Q: A phenylalanine sits on a strand of this target, in a site otherwise rich in arginines. What suits such a surface? The protein is large ribosomal subunit protein uL18 from Lactobacillus delbrueckii subsp. bulgaricus.

Target: MISKPDKNKLRLKRHRRVRGKISGTAERPRLSVFRSNTNIYAQLIDDVAGVTLASASTLDKSVSKDATKVEQAQAVGKAIAEAGKAKGITEVVFDRGGYIYHGRVKALADAARENGLEF

Starting 68-residue minibinder: SKKEIKRKIDMILEMVLKAIPKENRKELKDAADQFEKKVDNTDDDDELENIFDDFMDYVDEFIERINQ

In silico complex, binder last:
Amino acid sequence: MISKPDKNKLRLKRHRRVRGKISGTAERPRLSVFRSNTNIYAQLIDDVAGVTLASASTLDKSVSKDATKVEQAQAVGKAIAEAGKAKGITEVVFDRGGYIYHGRVKALADAARENGLEF
Amino acid sequence: SKKEIKRKIDMILEMVLKAIPKENRKELKDAADQFEKKVDNTDDDDELENIFDDFMDYVDEFIERINQ
């Protein structure tokens, strides 16, 4: 069993649970983000249909492993915006997934906006 | 909640499976199943979040290993 006291996990655990969750539709999908130590993942989700409309991550071959983590997050933000636009998506609802709007999460979101997603 | 954590695991698994060679997919699927079993055996929300973070760490290490 993992020890209960861990560093930044308290901030994620203290994320206030909202009775109404952020929800996406086909016309205004949810931009969902997950972050690990070395990777960042983004999806555009239609919660009504229960499907992922687009995805991008640092696992994509187009994302340079030689770039900094922030630059990689920017590339993922650009990629998810381009994938969304290819499907006619411009408006999204941003779901930062309990992460603080800072660092790599912020870089992804800023790049997505710069590349045409509105939120 | 247990359902929310398992859904997060499944979402990450789906994205990673598409990005790795077919011969590596079973190992990752089996590992994800083990993490979901841990979720099922845990009632503490703090521990559930720890399990998800451990899964994300595992995925990072797995990807690094198969790329060597």

A: That residue is target Phe34, and the binder starts with Lys8, Met11 and Ile12 from helix 1 and Phe52 from helix 3 against it. All structures here, and all verdicts on whether binding strengthens, weakens or holds, are computed rather than measured.

Q: What does p.Asp53Tyr/p.Met56Phe do to the binder?

A: In helix 3, Asp53 grazes target Leu12, and Met56 rests on target Ser36 and Tyr41. The mutant scores far below the start, with no reliable pose. The two rings may be too bulky here. The start remains the working design, on which each mutant is built.

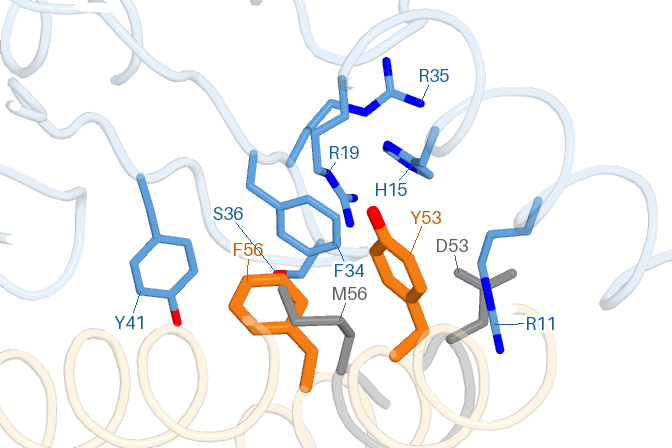
Binder p.Asp53Tyr/p.Met56Phe near target Phe34, Ser36 and Tyr41, with old side chains gray, new ones orange and target residues blue. Each close-up shows one of several predicted models, with close polar atoms joined by dashes; the text follows the consensus of the predictions, so the two can differ.

Q: And p.Glu4Asp/p.Met15Phe/p.Glu47Gln/p.Asp60Thr?

A: Glu4 pairs with target Lys21, Met15 lies on target Tyr41, Gln43 and Ser55, and Glu47 has no steady partner. Asp60 hydrogen-bonds to the target loop from Ser36 to Asn39. The set is predicted to be strongly deleterious. No dependable pose emerges, perhaps because threonine cannot reproduce those bonds or phenylalanine crowds the strands.

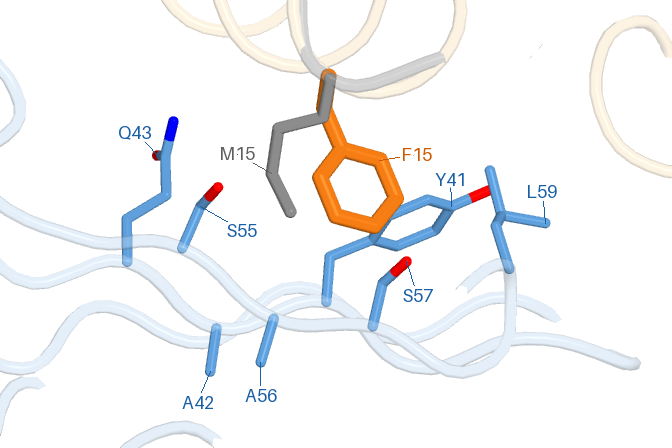
Binder p.Met15Phe, overlaid on the earlier pose, beside target Tyr41, Gln43 and Ser55.

Q: What about p.Lys8Met/p.Asn50Glu?

A: Lys8 leans on target Phe34, and Asn50 on target Lys9. The pair is predicted to be neutral and is not kept. In a shifted pose, Met8 touches target Arg17 and Phe34, Glu50 skims target Arg11, and binder Glu49 reaches Arg17. These new contacts bring no evident net gain.

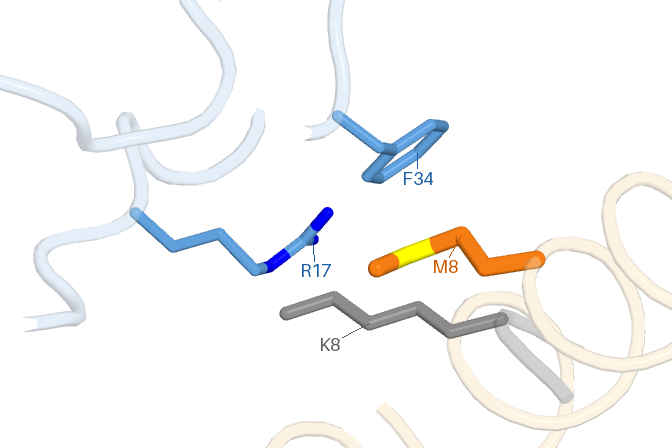
Binder p.Lys8Met with target Arg17 and Phe34.

Q: How does p.Glu4Ala/p.Lys8Tyr/p.Asp10Gln/p.Val16Ala fare?

A: All lie in helix 1. Glu4 bridges to target Lys21, Lys8 meets target Phe34, Val16 touches target Tyr41 and Leu59, and Asp10 has no stable contact. This mutant outperforms the start in silico and becomes the working design. Tyr8 keeps Phe34 and hydrogen-bonds to target Arg30, Ala4 loses the bridge, Gln10 stays free, and Ala16 only brushes Leu59. The pose shifts, moving binder Met56 onto target Arg35. Ring-to-ring packing plausibly helps, though no substitution is isolated.

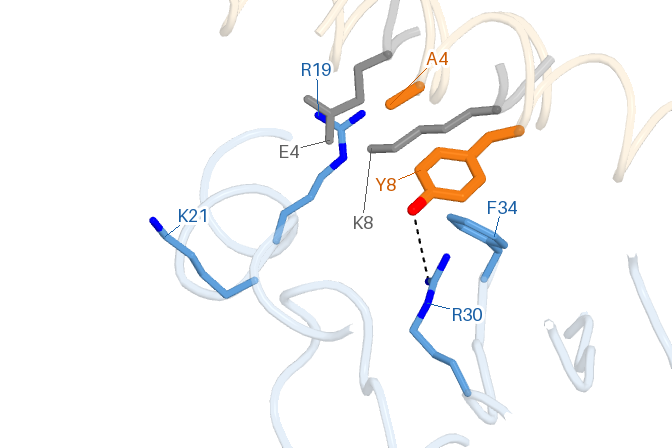
Binder p.Glu4Ala/p.Lys8Tyr with target Lys21, Arg30 and Phe34.

Q: What happens with p.Tyr8Trp/p.Pro21Lys?

A: Tyr8 contacts target Arg30 and Phe34, while Pro21, in a loop, has no steady partner. The mutant scores above the working design and replaces it. Trp8 gives up the hydrogen bond but spans target Arg17, Val18 and Phe34, and binder Asp53 gains a salt bridge to target Arg14. Lys21 of the binder stays unengaged, so the broader ring is the likelier cause.

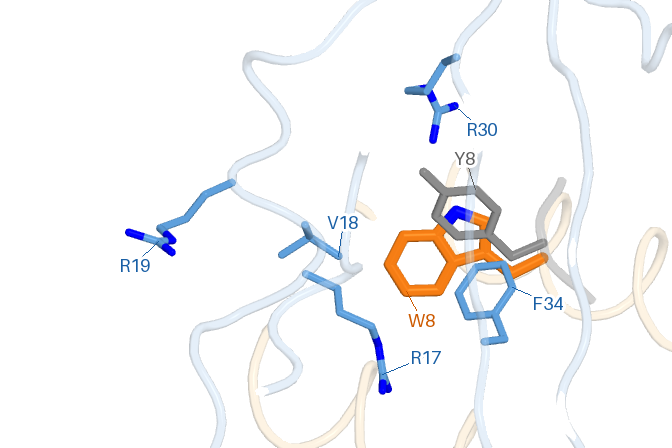
Binder p.Tyr8Trp among target Arg17, Val18, Arg30 and Phe34.

Q: And p.Arg7Lys/p.Glu49Arg/p.Asn50Gln/p.Asp60Ser?

A: Arg7 pairs with target Asp47, and Glu49 with target Arg14 and Arg17. Asn50 bonds to target Asn8 and Arg11, and Asp60 holds the target's Ser36 loop. The combination is expected to hurt badly and yields no credible pose. An arginine facing arginines is probably repelled, and serine may be too short for the loop.

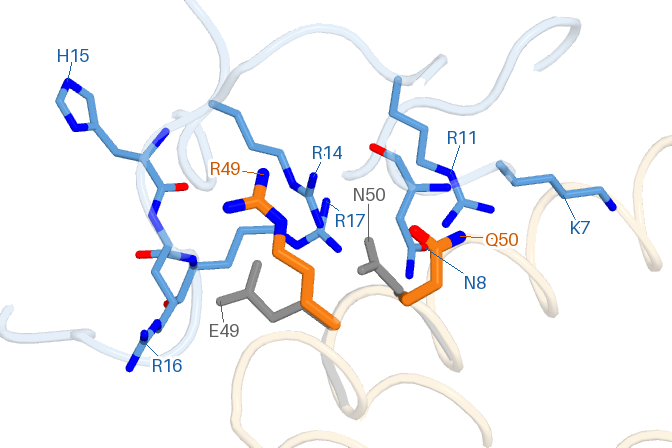
Binder p.Glu49Arg/p.Asn50Gln, placed on the earlier pose, near target Asn8, Arg11, Arg14 and Arg17.

Q: What of p.Glu49Asp/p.Asp53Ser/p.Asp60Thr/p.Ile63Tyr?

A: Glu49 and Asp53 both bridge to target Arg14 and Arg17, Asp60 bonds to the target loop, and Ile63 grazes target Leu59. The mutant underperforms severely in silico. Its placement is uncertain, but removing two acids and shortening another could undo helix 3's polar attachments.

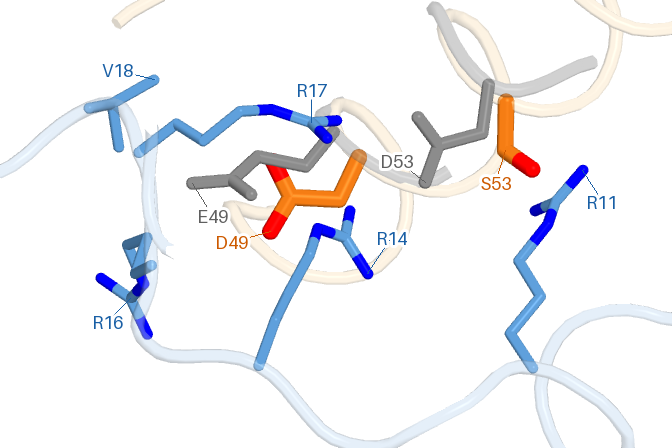
Binder p.Glu49Asp/p.Asp53Ser, overlaid on the earlier pose, with target Arg11, Arg14 and Arg17.

Q: How about p.Ile5Thr/p.Trp8Tyr?

A: Ile5 lightly touches target Val18, and Trp8 covers target Arg17, Val18 and Phe34. This pair scores below the working design. Thr5 has no lasting contact, and Tyr8 regains target Arg30 but packs against Phe34 alone. Binder Glu49 also loses Val18, suggesting that covering this patch matters more than the hydrogen bond.

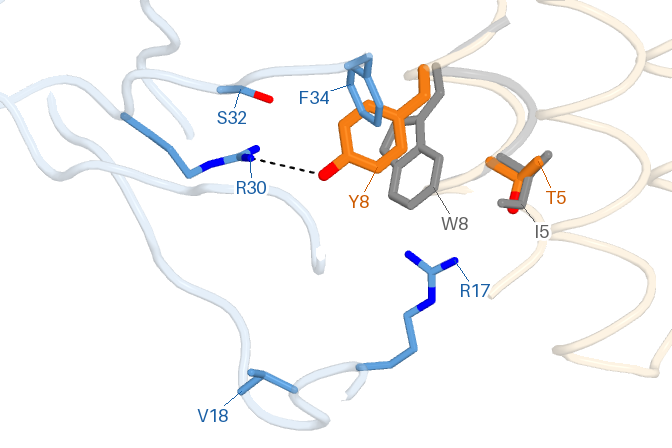
Binder p.Ile5Thr/p.Trp8Tyr with target Arg17, Val18, Arg30 and Phe34.

Q: What does p.Ser1Tyr/p.Asp45Trp/p.Glu49Val/p.Asp60His do?

A: Ser1 skims target Val18, Asp45 pairs with target Arg16, Glu49 with target Arg14 and Arg17, and Asp60 grips the target loop. These substitutions are predicted to be highly deleterious. No convincing complex forms, possibly because three acids vanish from a binder facing a positive surface.

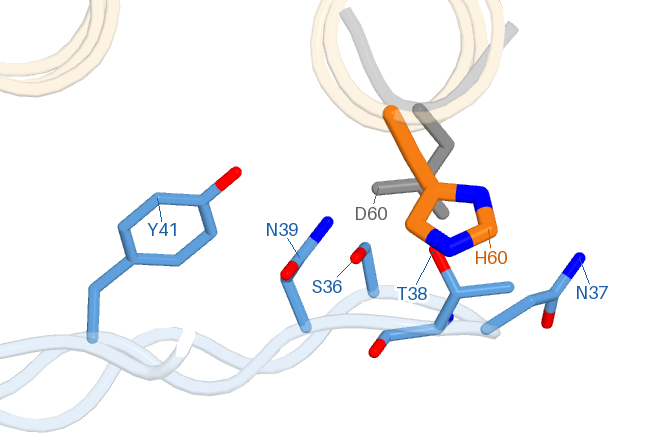
Binder p.Asp60His, set on the earlier pose, beside target Ser36, Asn37, Thr38 and Asn39.

Q: And p.Trp8Gln/p.Ile12Phe/p.Glu49Trp/p.Asp54Gln?

A: Trp8 and Ile12 share target Phe34, Glu49 engages target Arg14 and Arg17, and Asp54 bridges to target Arg11. The result falls far below the working design. The pose moves: Gln8 makes only glancing contacts, Trp49 lies on target Arg19, and Gln54 is unpartnered, while Phe12 retains target Phe34 and Tyr41. Lost salt bridges and lost packing at position 8 probably both contribute.

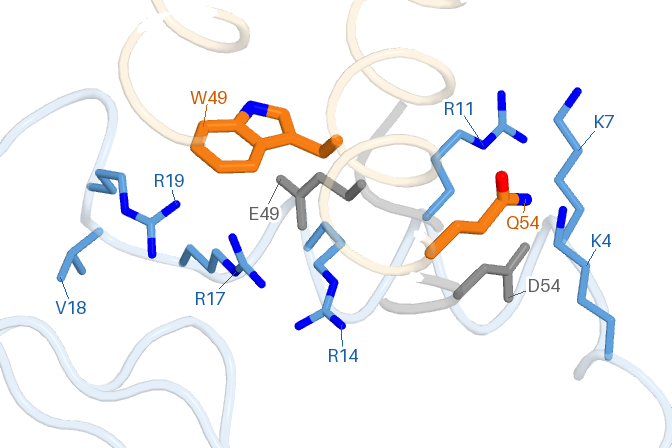
Binder p.Glu49Trp/p.Asp54Gln near target Arg11, Arg14, Arg17 and Arg19.

Q: What about p.Ala19Gly/p.Asp54Asn/p.Asp57Asn/p.Glu64Met?

A: Ala19 sits on target Leu59, both aspartates pair with target Arg11, and Glu64 brushes target Thr38. The set is expected to hurt. Neither asparagine holds Arg11, Gly19 merely grazes target Lys61, and Met64 has no steady contact. The amides are about the size of the acids, which points to charge, though glycine may also loosen helix 1.

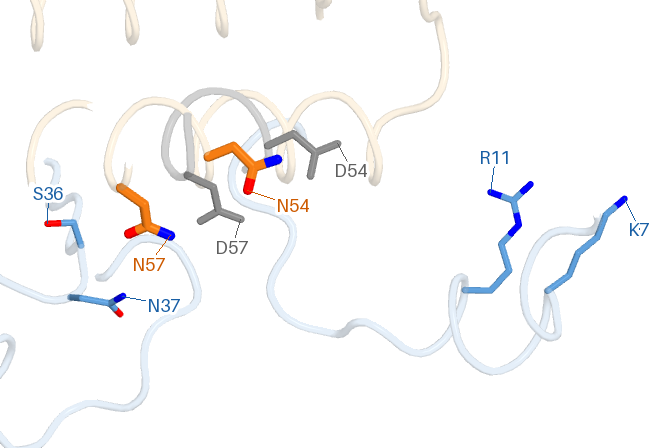
Binder p.Asp54Asn/p.Asp57Asn with target Arg11, Ser36 and Asn37.

Q: How does p.Phe52Tyr/p.Asp53Ser/p.Val59Tyr/p.Asp60Ser compare?

A: Phe52 meets target Phe34, Asp53 bridges to target Arg14 and Arg17, Val59 just reaches target Tyr41, and Asp60 bonds to the target loop. The mutant greatly underperforms in silico, without a trustworthy pose. The serines may forfeit polar bonds while the tyrosines add awkward bulk.

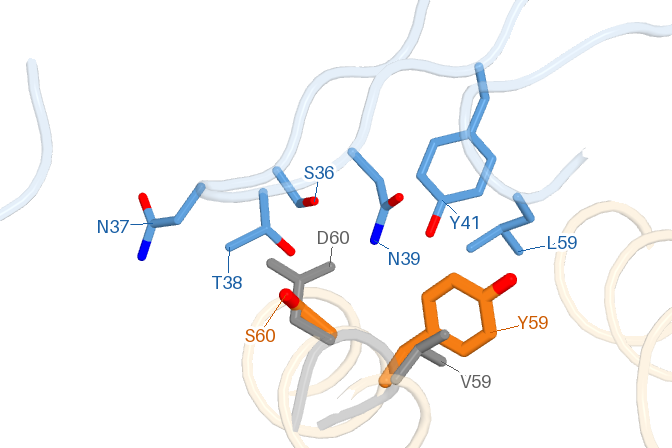
Binder p.Val59Tyr/p.Asp60Ser, overlaid on the earlier pose, near target Ser36, Thr38, Asn39 and Tyr41.

Q: And p.Trp8Met/p.Asp46Gln/p.Phe52Met/p.Met56Asn?

A: Trp8 and Phe52 press on target Phe34, Asp46 pairs with target Arg16, and Met56 lies along target Arg35 and Ser36. This scores far below the working design. Met8, Met52 and Asn56 all reach Phe34, but Gln46 loses the bridge, and a shift takes binder Met15 off target Tyr41 and Gln43. Simply touching Phe34 seems insufficient.

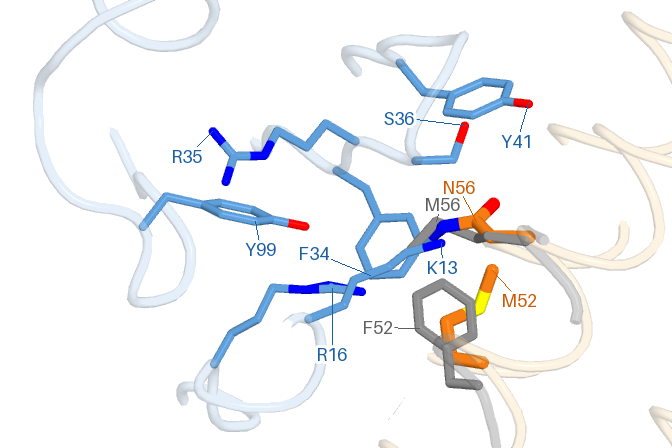
Binder p.Phe52Met/p.Met56Asn with target Phe34, Arg35, Ser36 and Tyr41.

Q: What happens with p.Trp8Tyr/p.Asn24His?

A: Trp8 spans target Arg17, Val18 and Phe34, while Asn24 in helix 2 has no regular partner. The pair is predicted to be deleterious. His24 stays free, and Tyr8 again trades Arg17 and Val18 for target Arg30, strengthening the case for tryptophan.

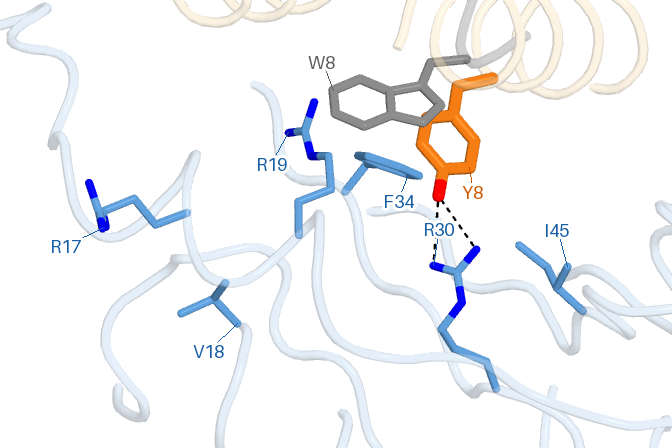
Binder p.Trp8Tyr among target Arg17, Val18, Arg30 and Phe34.

Q: What of p.Ala19Asn/p.Asp60Tyr?

A: Ala19 contacts target Leu59, and Asp60 bonds to side chains and backbone in the target loop. Together the substitutions are expected to hurt greatly, and no pose is reliable. Tyrosine probably cannot fit where a compact carboxylate accepts hydrogen bonds, although asparagine may also suit Leu59 poorly.

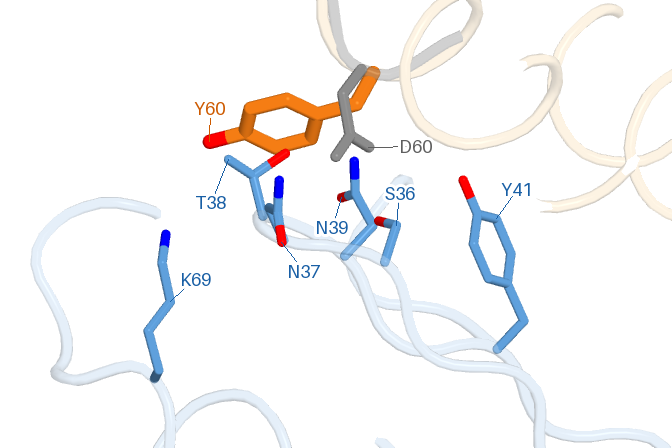
Binder p.Asp60Tyr, placed on the earlier pose, beside target Ser36, Asn37, Thr38 and Asn39.

Q: And p.Trp8Met/p.Ala16Met/p.Asp46Gln/p.Met56Leu?

A: Trp8 covers the target's Phe34 patch, Ala16 brushes target Leu59, Asp46 bridges to target Arg16, and Met56 touches target Arg35 and Ser36. The mutant underperforms by a wide margin in silico. Met8 keeps only Phe34, while Met16, Gln46 and Leu56 meet target Leu59, Leu12 and Tyr41, respectively. Binder Met15 loses Tyr41 and binder Ala19 loses Leu59, so the new packing may displace the old.

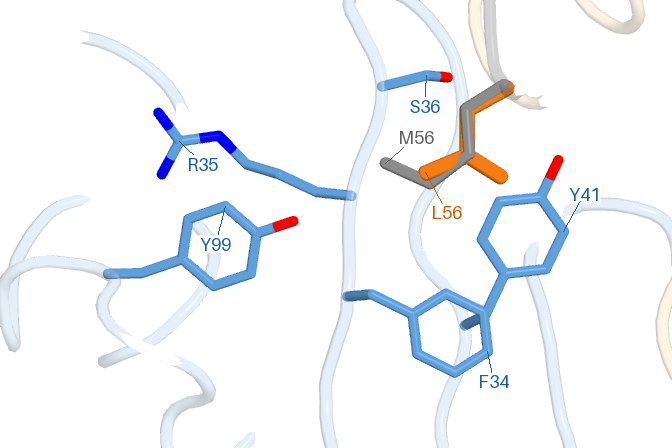
Binder p.Met56Leu with target Phe34, Arg35, Ser36 and Tyr41.

Q: Which design comes out best, and what does this target want?

A: The best predicted design carries p.Glu4Ala/p.Lys8Trp/p.Asp10Gln/p.Val16Ala/p.Pro21Lys and has a confidently modelled interface.

Its sequence: SKKAIKRWIQMILEMALKAIKKENRKELKDAADQFEKKVDNTDDDDELENIFDDFMDYVDEFIERINQ

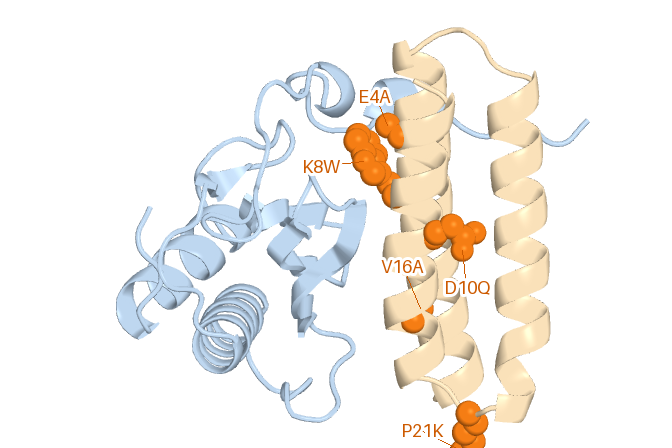
The whole complex, with the target pale blue, the binder pale orange and side chains that differ from the start as orange spheres.

The predictions favor a broad aromatic at binder position 8, tryptophan over tyrosine, joining Ile12 and Phe52 around target Phe34. Binder Met11, Met15, Ala19 and Met56 extend the nonpolar packing over neighboring strands and loops.

They also favor acids along helix 3, at positions 45, 46, 49, 53, 54 and 57, facing target Arg11, Arg14, Arg16 and Arg17, plus aspartate at 60 for the target's Ser36 loop. Every mutant replacing Asp60 lacks a reliable pose, although each carries other substitutions, so individual roles remain inferences. The changes to avoid appear to be neutralizing or reversing those acids, shrinking Trp8, and replacing Met56 or Asp60.